The target is a CdiI immunity protein domain-containing protein from Alphaproteobacteria; the sequence below may be one domain of it. Immunity proteins of this family protect bacteria from toxins delivered by neighbouring cells. Every structure and outcome described here is computed: nothing was made or tested in a laboratory, and all effects on binding are predictions.

Target sequence: MDDLAFALTRFLSGEGTSLATANSLEVLLDAAYPEDETVQDVVVDLASYRPGGGEFLFDTPEMQRRLSRLQTYLKTKS

The site combines helical residues, from Leu19 to Asp30 and from Glu37 to Ser48, with loops holding Pro34, the stretch from Tyr49 to Gly53, Phe56 and Leu57. It offers greasy patches (Leu19, Ala22, Ala47, Phe56, Leu57), a set of acids (Glu26, Asp30, Glu37, Asp41) and one prominent base, Arg50.

The binder is an antibody Fv. Its residues carry the prefix H: for the heavy chain or L: for the light chain, and residues without a prefix belong to the target. Numbering runs sequentially along each chain, not by an antibody scheme.

Starting design: VH: EVQLVESGGGLIQPGGSLRLSCAASGLTVRHNLMHWVRQAPGKGLEWVSVLYGEDNTYYADSVKGRFTISRNNSKNTLYLQMNSLRAEDTAIYYCARSKLIGYPSWGQGTLVTVSS VL: DIQMTQSPSSVSASVGDRVTITCRASQGIYNYLAWYQQKPGKAPQLLIYAASTLQSGVPPRFSGSGSGTDFTLTITSLQPEDFASYYCQQGYQVAGTTFGGGTKVEIK

Co-folded model of the target and the binder:
Amino acid sequence: MDDLAFALTRFLSGEGTSLATANSLEVLLDAAYPEDETVQDVVVDLASYRPGGGEFLFDTPEMQRRLSRLQTYLKTKS
Amino acid sequence: EVQLVESGGGLIQPGGSLRLSCAASGLTVRHNLMHWVRQAPGKGLEWVSVLYGEDNTYYADSVKGRFTISRNNSKNTLYLQMNSLRAEDTAIYYCARSKLIGYPSWGQGTLVTVSS
Amino acid sequence: DIQMTQSPSSVSASVGDRVTITCRASQGIYNYLAWYQQKPGKAPQLLIYAASTLQSGVPPRFSGSGSGTDFTLTITSLQPEDFASYYCQQGYQVAGTTFGGGTKVEIK
Repeated sequence: MDDLAFALTRFLSGEGTSLATANSLEVLLDAAYPEDETVQDVVVDLASYRPGGGEFLFDTPEMQRRLSRLQTYLKTKS
Repeated sequence: EVQLVESGGGLIQPGGSLRLSCAASGLTVRHNLMHWVRQAPGKGLEWVSVLYGEDNTYYADSVKGRFTISRNNSKNTLYLQMNSLRAEDTAIYYCARSKLIGYPSWGQGTLVTVSS
Repeated sequence: DIQMTQSPSSVSASVGDRVTITCRASQGIYNYLAWYQQKPGKAPQLLIYAASTLQSGVPPRFSGSGSGTDFTLTITSLQPEDFASYYCQQGYQVAGTTFGGGTKVEIK
């Protein structure tokens, strides 16, 4: 159905947190909201997502927190 | 369509300075992880520097203290200030944009030659 | 630093051949591996990311495999436009990313 909503839901549930899924989210968000600074900050966050974490990188729990806040934000725009 | 166009390369003596520019279109520099990558003639690729977010900057050890990456958001342009140049800095310098994995967008490069 | 050891350094091949290029990381990098093609006088072009995912527009004769430390790029039926240099890159580090030494694929 909605590719963005599907990928976002899977990431937040933990069922789809691979780099490939994160890349899909990055592409979909960037295309759907090219002028939204809140969304674009998350697009930048996704580019530094690594499931294993690291210095100045986001691990899966941190990225899930940011995407959860984004999901709430997107609901308030519709 | 993304386009990255480097400029500012040239011939310079050791110890000199140059500033490279990378004009971007089809992407917003502020919203991307932006890199400089260099390639010495006939050699492989070497990462030089990254700039992203609110001014997070990182450098390869070989250029720390001599090179500074920066941007001008209103001109949508990335820069590399190169000071105290050495012969081993001779290379084609590319600007590139990274996504989560890999660099899908590259400029065509600008040649920097450091020679007496 | 994560060292990327790429082999062979060069290969001579004919149109229609299968070419295999390998890349080894000095430590585990999961599937955070990209492959690039570079033609003389041109910038590198992304072929494969996440070890095995083809970049948009890349012909299906290119494929990537591997995880952890050992990775392979395969061209299953070499075409005239595939004579180029190929590089791997570890994407495990955003700052301090490293590239393999390259593989030049030449016409026999």

In the starting model, H:Leu100 sits at the centre of the heavy chain's contacts, touching Leu19, Ala22, Asn23, Ala47 and Tyr49. H:Arg30 and H:Lys99 form salt bridges with the acids, while L:Tyr32 and L:Val94 cover the loops. This design is the first template.

The first variant carries H:Tyr58Met in CDR-H2 and L:Tyr92His in CDR-L3. It is predicted to bind about as well as the template, which stays in place. H:Tyr58 lies against Phe56, and so does the methionine, another sizeable nonpolar side chain. L:Tyr92 only grazes Arg50 and Leu57, and the histidine does the same. With the contacts preserved, an even result is unsurprising.

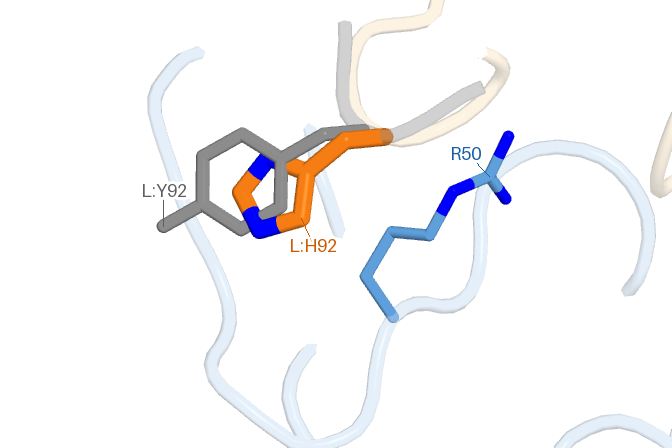
L:Tyr92His, with the old side chain in gray, the new one in orange and target residue Arg50 in blue. These views use one predicted model apiece and draw its polar contacts as dashes; a bond that most other predictions lack is treated as absent in the text.

H:Asn32Ile in CDR-H1 and H:Leu100Ala in CDR-H3 are made together. This variant is predicted to bind worse, and the template is kept. H:Asn32 has only a marginal contact with Val44, but H:Leu100 fills the greasy centre described above, and its backbone hydrogen-bonds to Glu26 and Arg50. The variant has no reliable modelled pose. Alanine's much smaller side chain probably leaves that centre underfilled, though the pair doesn't separate the two effects.

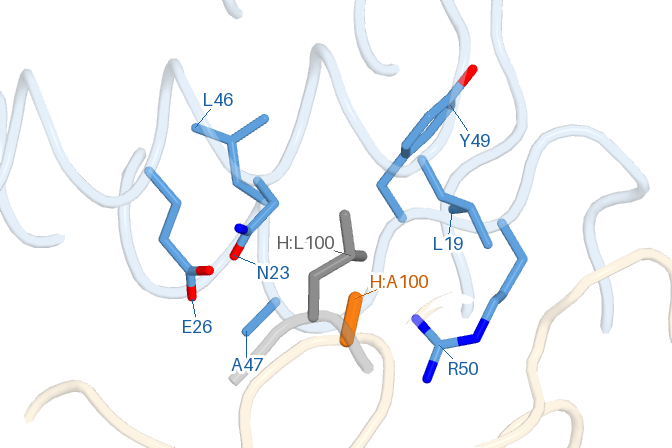
H:Leu100Ala placed on the template's pose, near Leu19, Asn23, Glu26, Leu46, Ala47, Tyr49 and Arg50.

H:Lys99Arg is a single substitution in CDR-H3. The modelled interaction is essentially unchanged in strength, so the template stands. Lysine contacts Glu26 and forms a salt bridge with Asp30; arginine does both as well. The likely reason is that the positive charge, which suits this acidic corner, is conserved.

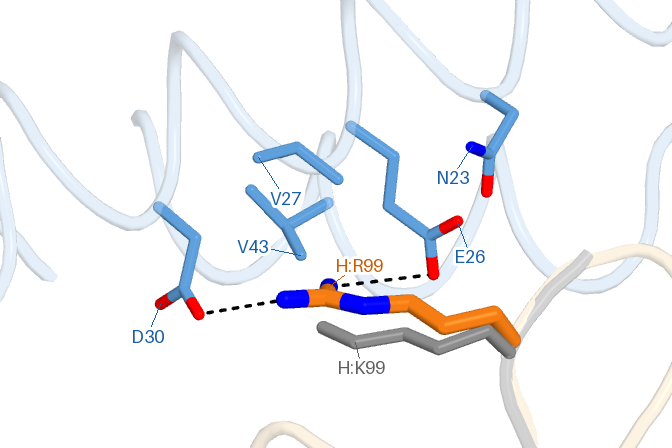
H:Lys99Arg beside target residues Asn23, Glu26, Val27, Asp30 and Val43.

The next variant pairs H:Leu33Val in CDR-H1 with L:Tyr49Arg, a light-chain framework position. It is predicted to bind worse and is set aside. In the template, H:Leu33 rests on Ala47 and L:Tyr49 hydrogen-bonds to Asn23. Neither new side chain can be placed with confidence. Valine is smaller than leucine, and arginine brings a charge where tyrosine had none; either change could contribute, and the pair cannot say which.

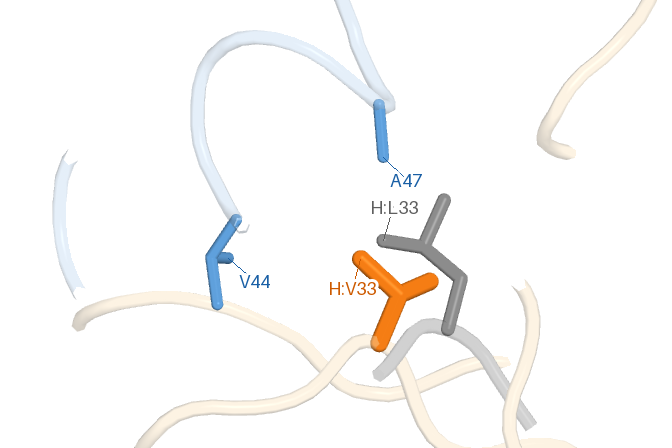
H:Leu33Val, with target residues Val44 and Ala47.

H:Leu100Ile and L:Gly91Leu come together, one in each chain's third CDR. This variant is predicted to bind better and becomes the new template. Isoleucine keeps the contacts with Leu19, Ala22, Asn23 and Tyr49 and adds Glu26 and Leu46, while giving up Ala47 and the backbone hydrogen bond to Arg50. The one to Glu26 remains. At L:91 the backbone hydrogen bond to Arg50 persists, and leucine's side chain gains no listed contact. A branched, greasy side chain plainly suits the centre at H:100, but the gain belongs to the pair.

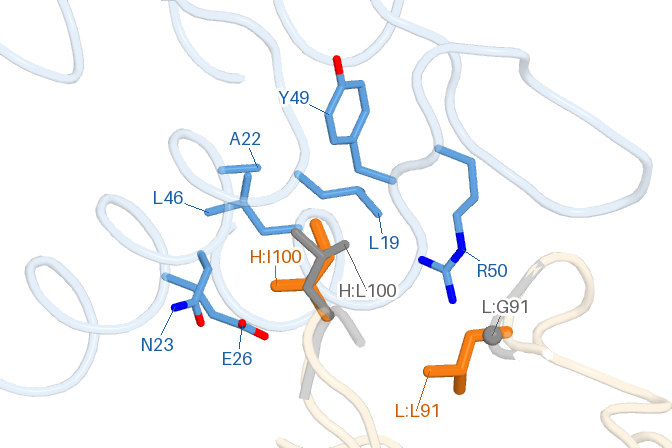
H:Leu100Ile and L:Gly91Leu, with Leu19, Ala22, Asn23, Glu26, Leu46, Tyr49 and Arg50.

Another pair follows: H:Leu33Gln in CDR-H1 and L:Ala95Trp in CDR-L3. The modelled interaction gets much stronger, and this variant replaces the template. H:Leu33 touches Val44 and Ala47. Glutamine still touches Ala47, and its side chain also hydrogen-bonds to Ser48 and to the backbone of Val44. L:Ala95 has no steady target contact, whereas tryptophan lies against Phe56. Polar bonding and a new aromatic contact could both help; their shares are unknown.

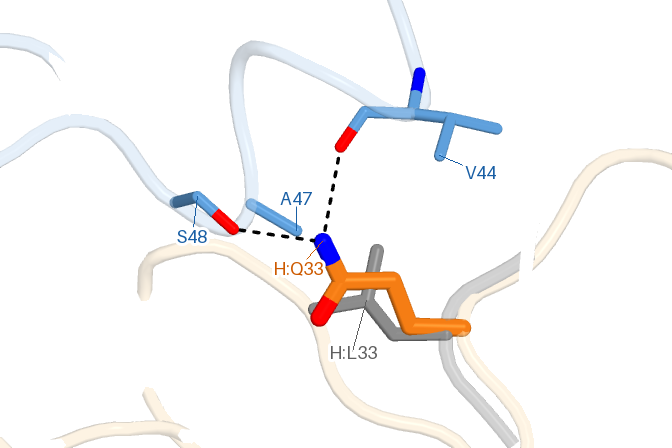
H:Leu33Gln near target residues Val44, Ala47 and Ser48.

L:Val94Ile, in CDR-L3, is tried alone. Predicted to bind better than the template, it takes over that role. Valine contacts Leu57; isoleucine contacts both Leu57 and Ser48. Elsewhere the model loses the hydrogen bond from H:Gln33 to Val44's backbone, the H:Tyr52 contact with Val44 and the H:Ile100 contact with Ala22. The slightly larger greasy side chain probably covers Leu57's surroundings better, and here the gain can be credited to a single substitution.

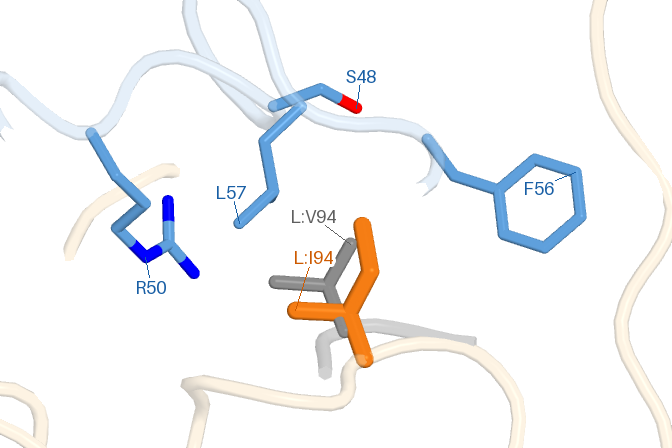
L:Val94Ile, shown with Ser48, Arg50, Phe56 and Leu57.

H:Ile100Val and L:Leu91Trp revisit two CDR-H3 and CDR-L3 positions. The variant is predicted to bind worse, so the template remains. The contacts do not explain this. Valine touches Leu19, Asn23 and Tyr49 as isoleucine does, and also Ala22, Glu26 and Ala47, with a backbone hydrogen bond to Glu26. Tryptophan keeps the backbone hydrogen bond to Arg50 and adds side-chain contact with it. More listed contacts, evidently, need not mean stronger predicted binding.

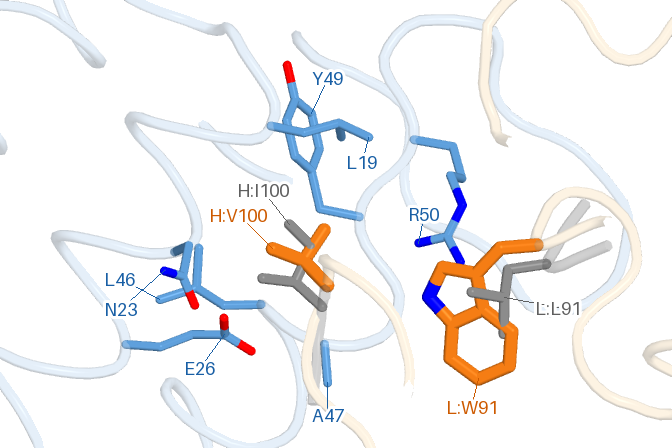
H:Ile100Val and L:Leu91Trp, with Leu19, Asn23, Glu26, Leu46, Ala47, Tyr49 and Arg50.

In H:His31Asn and H:Ser98Val, CDR-H1 and CDR-H3 change at once. The modelled interaction gets much weaker, and the template is retained. H:His31 hydrogen-bonds to Glu37 and touches both Glu37 and Gln40; asparagine reaches only Gln40. H:98 merely brushes Ala47 with either residue. Asparagine's smaller size may account for the lost Glu37 contact, but a share for H:Ser98Val cannot be excluded.

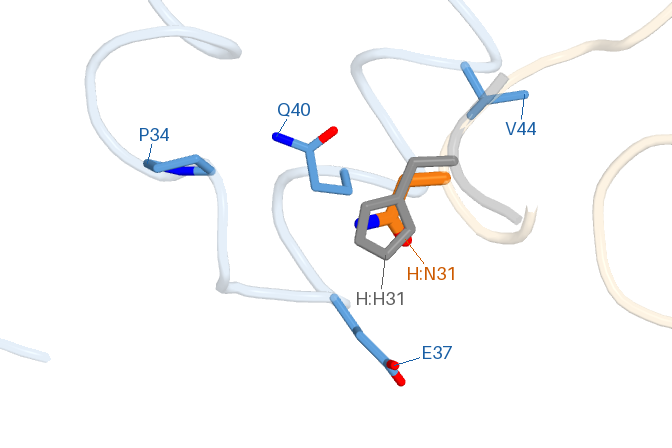
H:His31Asn, with target residues Pro34, Glu37, Gln40 and Val44.

Two CDR-L3 substitutions, L:Leu91Phe and L:Trp95Ala, make up the following variant. It is predicted to bind far worse and is not carried forward. Phenylalanine preserves the backbone hydrogen bond to Arg50 and adds side-chain contact with that residue. Alanine, however, gives up tryptophan's contact with Phe56 and finds no steady replacement. Losing a large aromatic surface is the likelier cause, although the two changes are not tested apart.

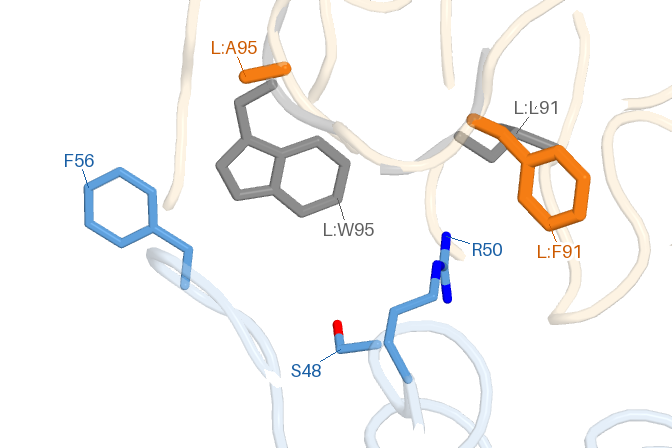
L:Leu91Phe and L:Trp95Ala, with target residues Ser48, Arg50 and Phe56.

H:His31Tyr returns to CDR-H1 on its own. Predicted binding is about the same, and the template is unchanged. Tyrosine loses histidine's hydrogen bond to Glu37 but still touches Glu37 and Gln40, while H:Arg30 gains a salt bridge with Glu37. A large aromatic residue thus seems able to stand in for histidine here, even without that hydrogen bond.

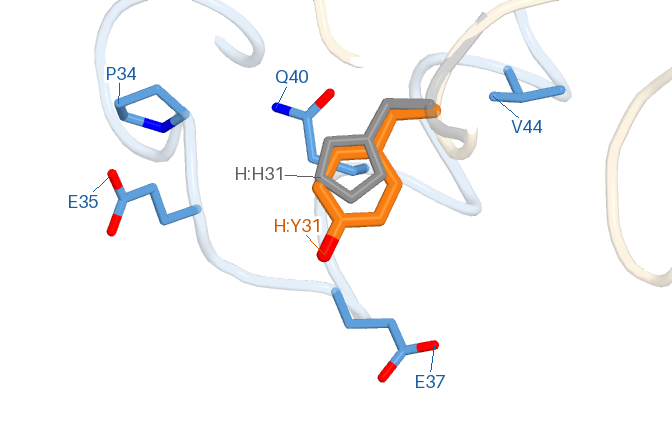
H:His31Tyr, near Pro34, Glu35, Glu37, Gln40 and Val44.

H:Tyr52Arg is a single substitution in CDR-H2. It is predicted to bind far worse, and the template holds. Yet tyrosine only skims Val44, whereas arginine contacts it properly and hydrogen-bonds to Ser48. H:Arg30 also gains a salt bridge with Glu37, and H:Ile100 touches Ala22. Nothing in these contacts accounts for the large predicted loss.

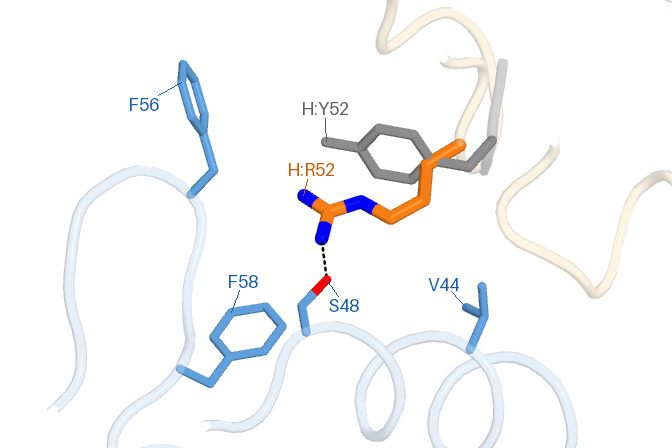
H:Tyr52Arg beside target residues Val44, Ser48, Phe56 and Phe58.

H:Ile101Gly in CDR-H3 is combined with L:Tyr49Asn in the light-chain framework. The modelled interaction gets much weaker, leaving the template as it was. H:Ile101 touches Asn23 and L:Tyr49 lightly meets the same residue; neither replacement has a steady target contact. New contacts from H:Ile100 to Ala22 and from L:Tyr30 to Gly52 do not offset this. Glycine has no side chain to cover Asn23, a probable part of the loss, but the asparagine may matter too.

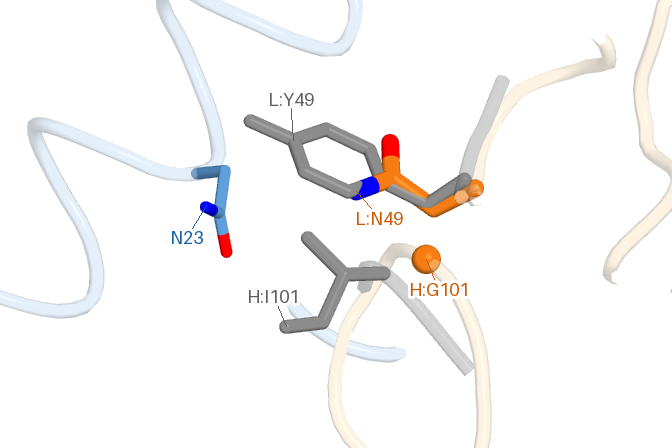
H:Ile101Gly and L:Tyr49Asn around target residue Asn23.

L:Tyr92Val, in CDR-L3, stands alone. It is predicted to bind about equally well, and the template stays. Tyrosine makes slight contact with Gly53 and Leu57; valine keeps only the brush with Leu57, and L:Ile94 loses its contact with Ser48. So little rests on this side chain that its replacement probably costs little.

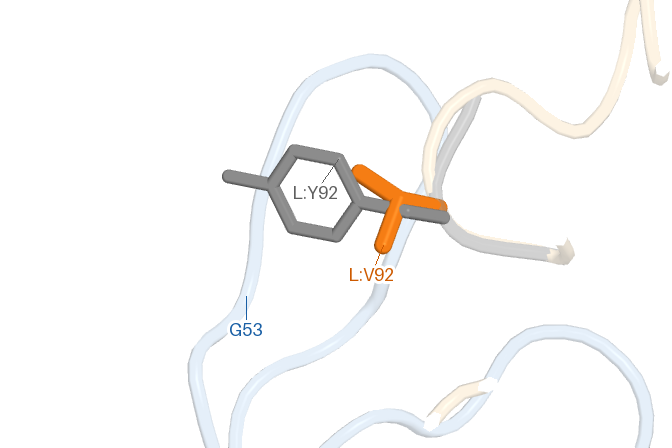
L:Tyr92Val, with target residue Gly53.

L:Tyr32Lys changes one residue of CDR-L1. The variant is predicted to bind far worse and is dropped. L:Tyr32 touches Leu19, Arg50 and Pro51, and its side chain hydrogen-bonds to the backbone of Gly52. Lysine has no dependable modelled position. It replaces an aromatic ring with a positive charge near Arg50, also positive, which is a plausible reason for the loss.

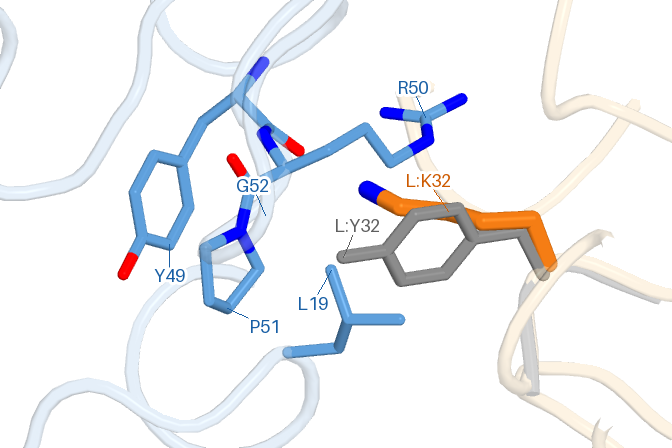
L:Tyr32Lys placed on the template's pose, near Leu19, Tyr49, Arg50, Pro51 and Gly52.

H:Lys99Glu in CDR-H3 and L:Tyr32Trp in CDR-L1 are combined. The pair is predicted to bind far worse, and the template is kept. Neither new side chain is confidently placed. Glutamate puts a negative charge where lysine had paired with Asp30 beside Glu26, so repulsion is a likely contributor. Whether tryptophan also harms binding at L:32 stays open.

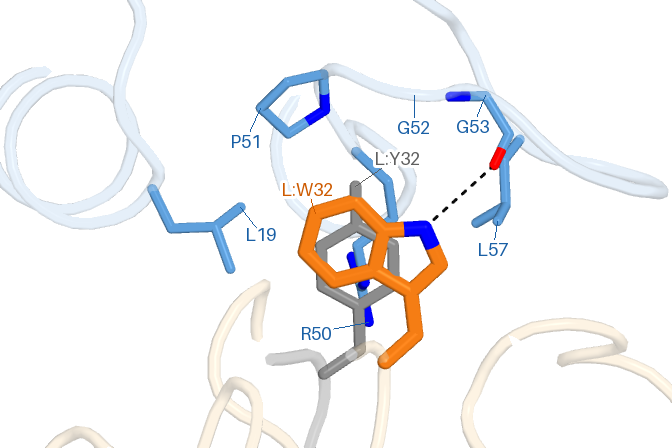
L:Tyr32Trp, with Leu19, Arg50, Pro51, Gly52, Gly53 and Leu57.

The best design is therefore the template established by L:Val94Ile. It differs from the start by H:Leu33Gln, H:Leu100Ile, L:Gly91Leu, L:Val94Ile and L:Ala95Trp, and is predicted to bind far better.

Final design: VH: EVQLVESGGGLIQPGGSLRLSCAASGLTVRHNQMHWVRQAPGKGLEWVSVLYGEDNTYYADSVKGRFTISRNNSKNTLYLQMNSLRAEDTAIYYCARSKIIGYPSWGQGTLVTVSS VL: DIQMTQSPSSVSASVGDRVTITCRASQGIYNYLAWYQQKPGKAPQLLIYAASTLQSGVPPRFSGSGSGTDFTLTITSLQPEDFASYYCQQLYQIWGTTFGGGTKVEIK

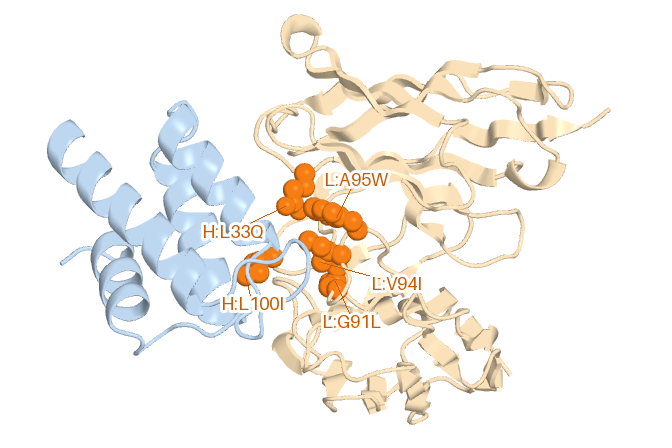
The whole final complex, with the target in pale blue, the binder in pale orange and the side chains that differ from the start as orange spheres.

What this target wants, as the predictions have it, is a greasy centre ringed by matched charges and aromatic residues. At H:100, isoleucine is favored against Leu19, Asn23 and Tyr49; the variants with alanine and valine do worse, though each includes a second change. H:Ile101 is best kept over Asn23, with the same caution. H:99 needs a positive charge facing Glu26 and Asp30: lysine and arginine serve equally, and an acid there is best avoided. H:31 accepts histidine or tyrosine beside Glu37 and Gln40, while asparagine appears only in a much weaker pair. Glutamine at H:33 suits Ala47 and Ser48, and tryptophan at L:95 suits Phe56, but they arrive together.

On the light chain, L:Tyr32 deserves protection: it spans Leu19, Arg50 and Pro51 and bonds to Gly52, and lysine alone is heavily penalized. Isoleucine at L:94 is the clearest single gain, over Ser48 and Leu57. Leucine at L:91 is favored, with its backbone bonded to Arg50; larger aromatics there appear only in weaker pairs. L:92 is tolerant. H:Tyr52 should stay, though its contacts do not show why, a reminder that counting contacts cannot replace comparing variants.